Substitutions in a helical minibinder against SdhE

The starting design is a 71-residue minibinder that lays its third helix across the FAD assembly factor SdhE from Alphaproteobacteria. All structures here are models, and every effect on binding comes from calculation rather than experiment.

Target sequence: MAGHMNRELLLKEVKYRASYRGTLELDNVCRSLLPHLESLDDAELAAIAELLQQGENHLMSWLVEGGDVPEEWQLQVGLVRHFFKNRDKAVA

Starting binder sequence: HSMTAEELKEKLEEIFESLKEHAEENGIEESDSLKEAEELYEEVKDTPLSPRMVEALEIRLDYFEEVRKQQ

In silico complex, binder last:
């Protein structure tokens, strides 16, 4: 199954995983992805989908509380942090 | 779109049952999407939905509907 044929599913999966988290803080961070998802390639989307399947406690530590991030997640966490950090700079 | 909470719950049940039936017909024993759909249905079926959960449910149903369509 080619990744291009599954892009619509992948976009919807990431939206789903980003849209209702267990705490308001984590929810706000994850929802900051939503305006940017269509600019990501399939590999980036798949990697973010996999990151967002990690446990709530891990995501809280990595994305909200500034904890150490395992090397295998550093690229995805960095991308999410980037979008969150820049969420208010496009205030119109 | 302009679905009521009860309509959303009914659609979730229909999608969950469709995913379950497909898994059984094809011998699929482990499906993350099926497990997630079941957990969501059990969470919401007998509970009043907050406005935040109504919004999230619409997004989640869009995903599960796409999973079902690609079966």
């Amino acid at each position: 199954m080619a990744g291009h044929m599954n892009r619509e599913l992948l976009l919807k999966e990431v939206k789903y995983r980003a849209s209702y988290r267990g705490t308001l803080e984590l929810d706000n961070v994850c929802r900051s992805l939503l305006p940017h998802l269509e600019s990501l390639d399939d590999a980036e989307l798949a990697a973010i989908a996999e990151l967002l399947q990690q446990g709530e406690n891990h995501l809280m530590s990595w994305l909200v509380e500034g904890g150490d991030v395992p090397e295998e997640w550093q690229l995805q966490v960095g991308l999410v942090r980037h979008f969150f950090k820049n969420r208010d700079k496009a205030v119109a | 779109h302009s679905m009521t909470a009860e309509e959303l719950k009914e659609k979730l049940e229909e999608i969950f049952e469709s995913l379950k039936e497909h898994a059984e017909e094809n011998g699929i024993e482990e499906s993350d999407s099926l497990k997630e759909a079941e957990e969501l249905y059990e969470e919401v079926k007998d509970t009043p939905l907050s406005p935040r959960m109504v919004e999230a449910l619409e997004i989640r149903l869009d995903y599960f509907e796409e999973v079902r369509k690609q079966q």

Along the binder's third helix, R52, M53 and A56 gather around the target's loop residue Y20, and R52 also pairs with target D27. Binder I59, R60 and Y63 cover the helical surface around target Y16, while D62 and E66 form salt bridges with target K12. From the second helix, binder E36 reaches target Y16 and R17. Each candidate is made from the baseline, the best design so far, and compared with it.

The first candidate combines R52I and Q70F. Binder R52 lies against target Y20 and pairs with D27, while binder Q70 only grazes target N6 and L9. The pair is predicted to destabilize the complex severely. I52 finds no lasting partner, and F70 rests against target N6. Losing the salt bridge is a plausible cause, though the two effects cannot be separated here.

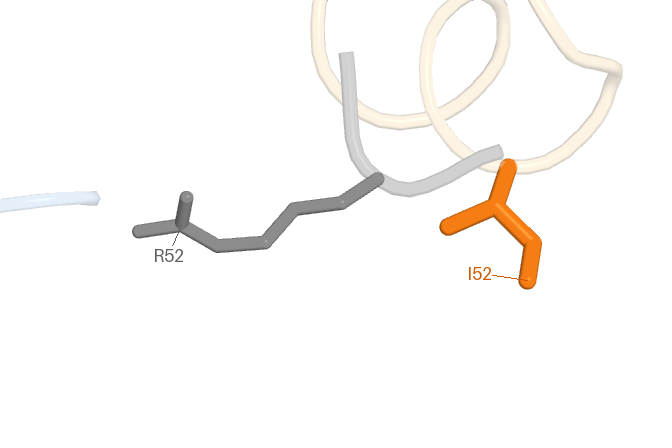
R52I, with the old binder laid onto the new pose and no target residue near enough to draw; close-ups show old side chains in gray, new ones in orange and target residues in blue. These views use one predicted model apiece and draw its polar contacts as dashes; the discussion ignores those that don't recur across predictions.

R52Q alone replaces the same arginine, the partner of target Y20 and D27, with a shorter, neutral side chain. This is predicted to destabilize the complex. Q52 makes no consistent contact with the target, which suggests that polarity is not enough without arginine's reach and charge.

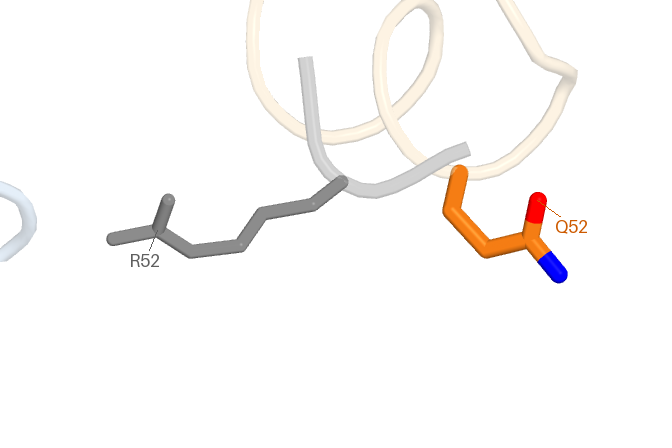
R52Q, with the old binder laid onto the new pose and no target residue close enough to show.

Q70N shortens the glutamine that brushes target N6 and L9. The predicted stability of the complex is about the same, and the starting design remains the baseline. N70 hydrogen-bonds to target N6, but such a bond at the edge of an interface probably offers little over one to water.

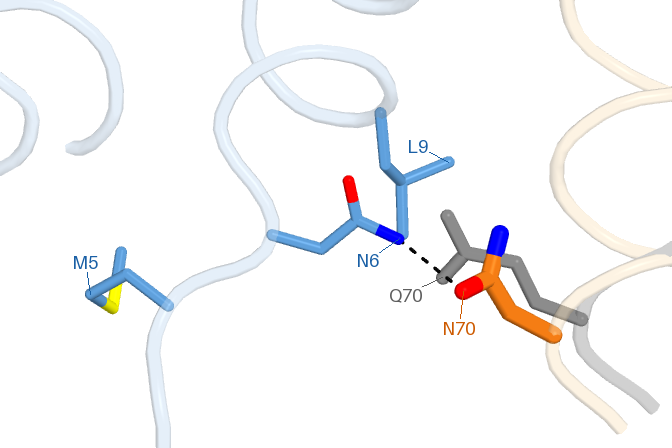
Q70N beside target M5, N6 and L9.

Next, M53I puts a branched side chain in place of the methionine that sits against target Y20. The substitution is predicted to stabilize the complex greatly, and this candidate becomes the baseline. I53 still touches Y20, but its surroundings change. Binder L40 now meets Y20, and binder S33 rests on target Y16 and hydrogen-bonds to it through the backbone. Binder E36 no longer packs against Y16, nor R52 against Y20. The more compact, less flexible isoleucine may let the second helix settle better against both tyrosines.

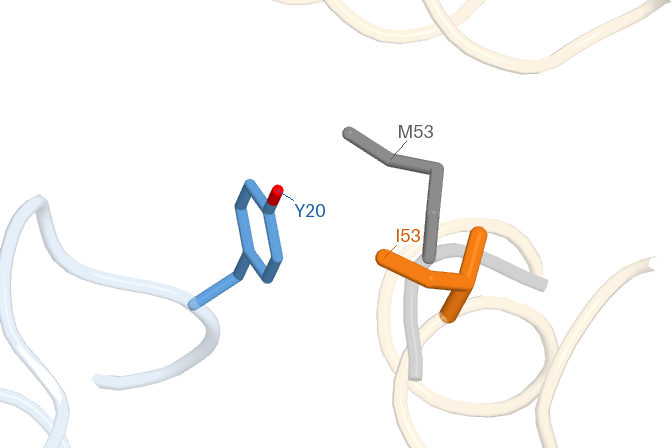
M53I next to target Y20.

Y63R replaces the binder tyrosine that lies across target L9, K12, E13 and Y16. A large destabilization of the complex is predicted. The model cannot place this binder reliably, so there are no new contacts to read. The ring probably supplies a broad packing surface that a flexible, charged chain cannot reproduce.

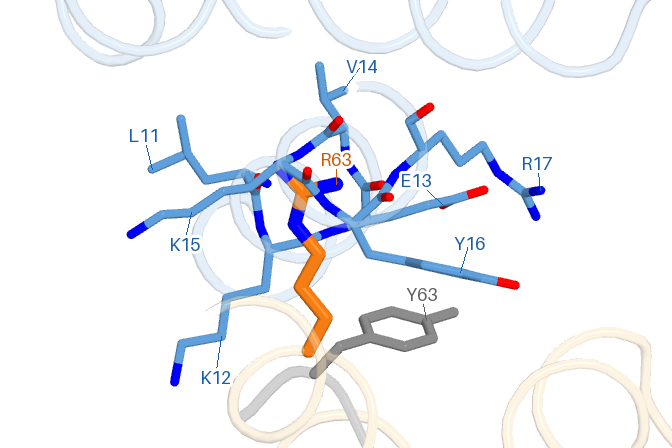
Y63R laid onto the earlier design's pose, with the target stretch from L11 to R17.

Y63L and E66K together alter that tyrosine and the nearby glutamate, which touches target E8, L9 and K12 and forms a salt bridge with K12. They too are predicted to destabilize the complex strongly, and no dependable pose emerges. Leucine would cover less surface, and lysine would face a like charge in K12, even while relieving the repulsion from E8. Either substitution could be responsible.

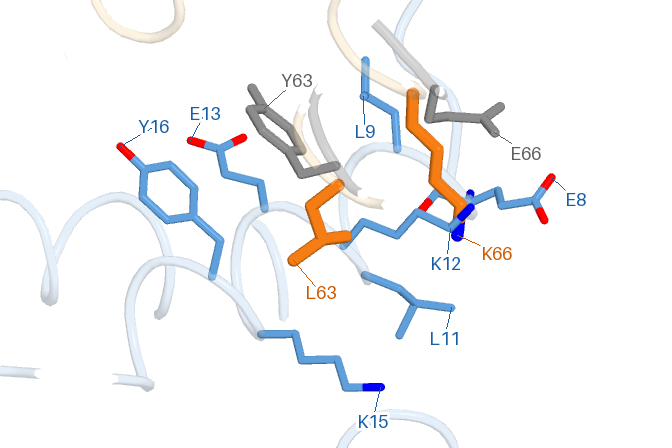
Y63L and E66K laid onto the earlier design's pose, among target residues including E8, L9, K12 and Y16.

The following candidate pairs F16K with R60W. Binder F16, in the first helix, has no regular target contact, while binder R60 lies against target Y16 and hydrogen-bonds to S19, including its backbone. The complex is predicted to be greatly destabilized. K16 stays clear of the target, and W60 touches Y16 and Y20 and keeps a hydrogen bond to S19. Binder R52 regains Y20 and I59 reaches S19, but the contacts of S33 with Y16 and L40 with Y20 disappear. Lysine in place of a phenylalanine may disturb the packing between the binder's helices, although this pair cannot establish that.

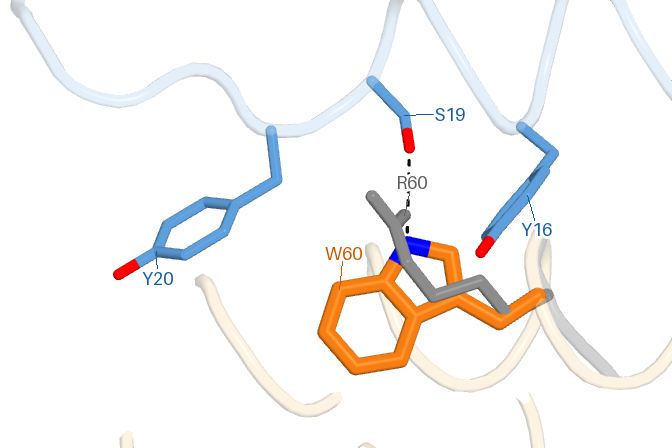
R60W with target Y16, S19 and Y20.

R52Q returns, now with I53 beside it. In this baseline, binder R52 pairs with target D27, hydrogen-bonds to N28 and sits near the like-charged R31. The prediction is a sharp destabilization of the complex. Q52 again has no stable partner, and binder S33 loses its hold on target Y16. The attraction to D27 appears to outweigh any repulsion from R31, and may help seat the whole binder.

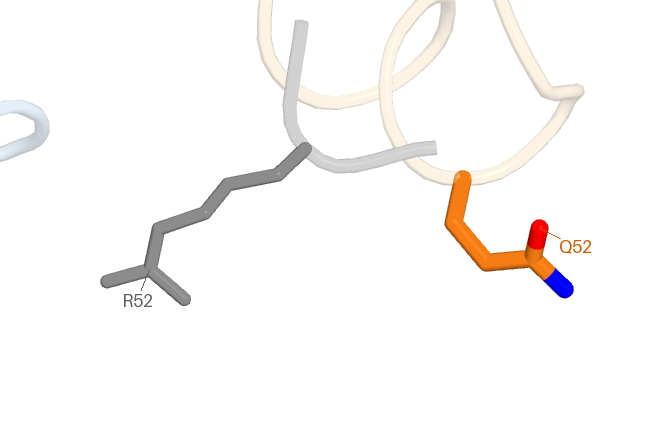
R52Q, with the old binder superposed on the new pose and no target residue within drawing distance.

R52L and D62L place leucines where the binder has salt bridges to target D27 and K12, respectively. Together they are predicted to destabilize the complex heavily. The binder's position becomes uncertain. Leucine can replace neither charge pair, a likely explanation, but the share due to D62L is unknown.

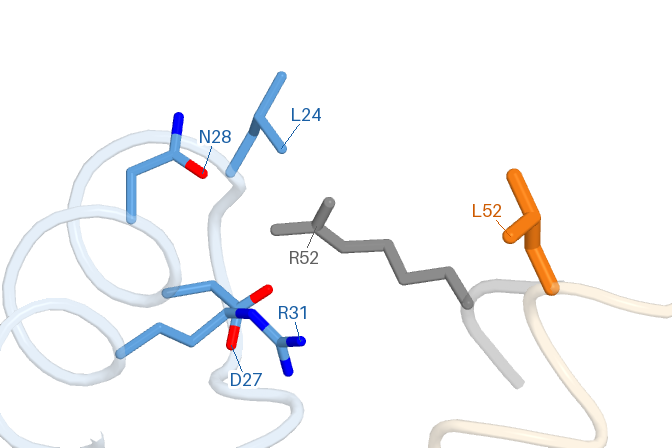
R52L laid onto the earlier design's pose, near target L24, D27, N28 and R31.

R60M exchanges the arginine that contacts target Y16 and S19 for an uncharged chain. It is predicted to destabilize the complex substantially. M60 keeps the packing against Y16 but makes no hydrogen bond to S19. Binder I59 gains contact with S19, while R52 loses its bond to target N28. Packing on Y16 alone seems insufficient at this position.

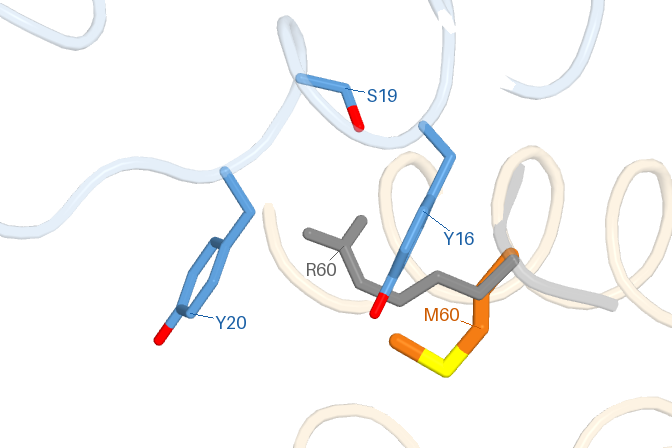
R60M with target Y16, S19 and Y20.

A56F puts a large ring where the binder's alanine meets target Y20. Strong destabilization of the complex is the predicted result. F56 touches Y20, but binder L40 no longer does, and S33 comes away from target Y16. The extra bulk probably props the surfaces apart at a spot that suits a small side chain.

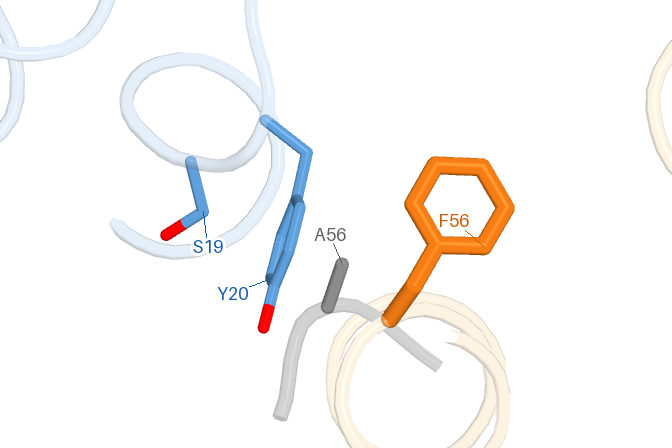
A56F beside target S19 and Y20.

R60H offers a small polar ring in place of the arginine at target Y16 and S19. The complex is predicted to be markedly destabilized. Like methionine, H60 packs against Y16 without bonding to S19. Histidine can donate a hydrogen bond, but it may be too short to do so from here.

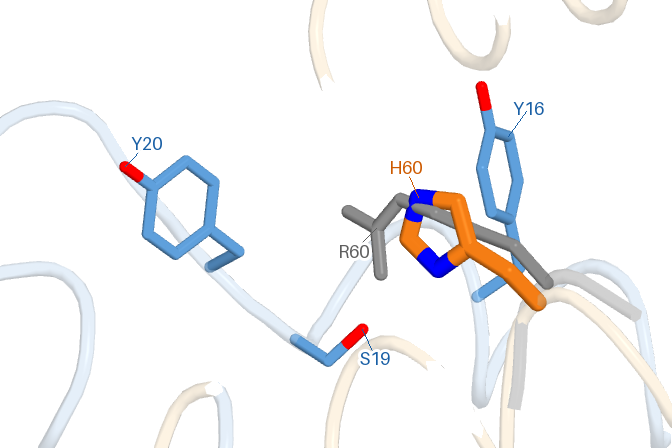
R60H with target Y16, S19 and Y20.

Another candidate joins R60W to Q70N, changing both the arginine at target Y16 and S19 and the glutamine that skims N6 and L9. This pair is predicted to stabilize the complex, and it becomes the baseline. W60 lies against Y16 and hydrogen-bonds to S19, while N70 only just reaches N6. Binder S33 gains a hydrogen bond to target R17, R52 returns to Y20 while giving up N28, A56 shifts from Y20 to S19, and I59 leaves Y16.

Tryptophan combines a broad ring with an NH donor, so it can plausibly do both the packing and the bonding that methionine and histidine could not combine. Since Q70N made little difference in the starting design, W60 is the likelier contributor, which would also point to F16K as the trouble in the earlier pair. R60W is never tested alone, however, so both readings remain inferences.

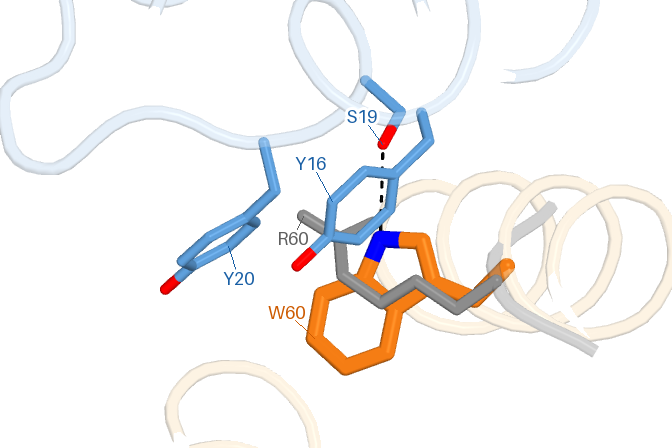
R60W shown against target Y16, S19 and Y20.

L8Q and N26P both fall in the binder's first helix, at residues with no persistent target contact. They are predicted to destabilize the complex severely, and the model finds no trustworthy placement. Interface contacts do not explain this. Glutamine might weaken the binder's hydrophobic core, or proline might distort the helix.

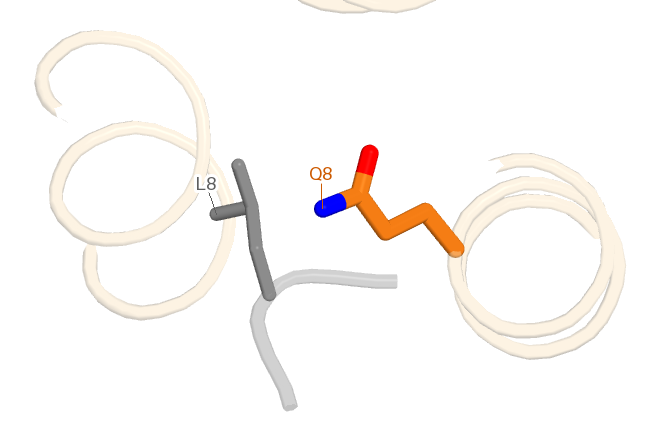
L8Q laid onto the earlier design's pose, with no target residue close enough to draw.

E30V changes a binder loop residue that makes no sustained contact with the target. Predicted stability is essentially unchanged, and the baseline stands. V30 also stays off the target, so its charge and shape probably matter little to the interface.

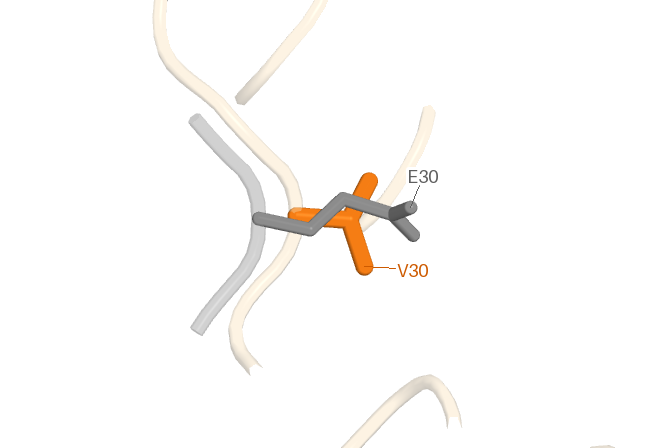
E30V, with no target residue near enough to show.

Y63H puts a smaller aromatic ring in place of the binder tyrosine spanning target L9, K12, E13 and Y16. This is predicted to destabilize the complex greatly. The binder adopts a different pose, with H63 against target Y20. A smaller, more polar ring apparently cannot maintain the original seating.

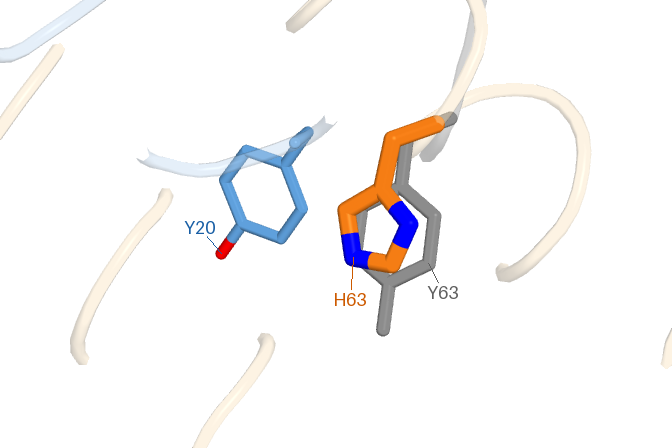
Y63H near target Y20, with the old binder laid onto the new pose.

Y63R is then tried on the current baseline, where the tyrosine still covers those same target residues. Once more a large destabilization of the complex is predicted, with no reliable pose. W60 and N70 evidently do not compensate for the missing tyrosine.

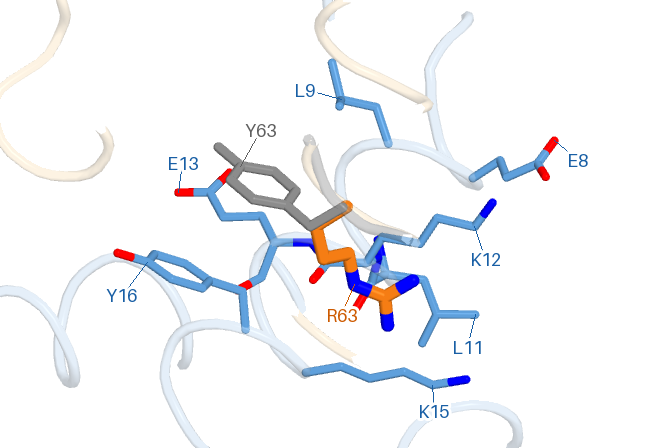
Y63R laid onto the earlier design's pose, among target residues including L9, K12, E13 and Y16.

A37G removes the methyl group that the binder's second helix rests on target Y16. It is predicted to leave the complex about as stable as before, and is not carried forward. G37 makes a backbone hydrogen bond to Y16, while binder S33 loses its bond to target R17. The gains and losses may roughly cancel.

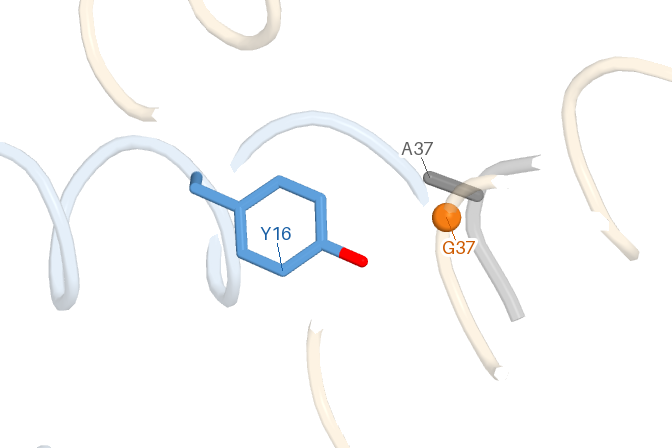
A37G beside target Y16.

The best design overall carries M53I, R60W and Q70N. Its modelled interface is a confident one, and the complex is predicted to be much more stable than with the starting design.

Final binder sequence: HSMTAEELKEKLEEIFESLKEHAEENGIEESDSLKEAEELYEEVKDTPLSPRIVEALEIWLDYFEEVRKNQ

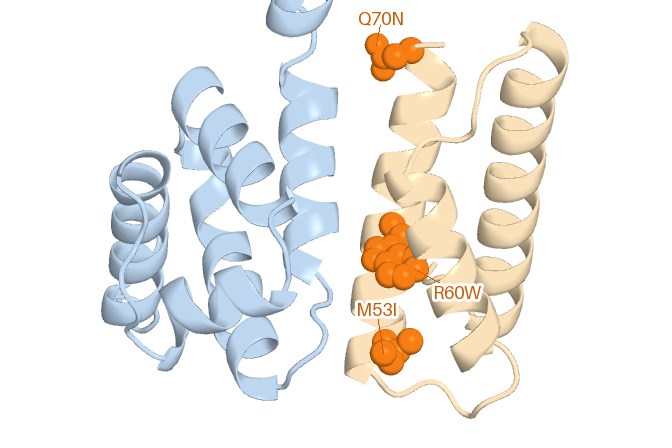
The final complex, with the target in pale blue, the binder in pale orange and the side chains that differ from the start as orange spheres.

The predictions favor a binder that fits closely around target Y16 and Y20, with complementary charges on either side. At binder position 63 they favor tyrosine, spread across target L9, K12, E13 and Y16. Position 60 appears to need a side chain that both packs on Y16 and hydrogen-bonds to S19, as tryptophan and arginine do. Near target Y20, they favor isoleucine at binder position 53 and a small residue at 56, with the second helix close enough for L40 to meet Y20 and S33 to meet Y16. Arginine at 52 is preferred for its salt bridge to target D27. The acidic binder residues D62 and E66 suit target K12, though neither is changed in isolation.

The predictions argue against removing those charge pairs, adding bulk at binder position 56, or using methionine or histidine at 60 and arginine or histidine at 63. They also counsel care with the first helix, which may support the fold without touching the target. Binder positions 30, 37 and 70 tolerate the single substitutions tried, with little predicted gain.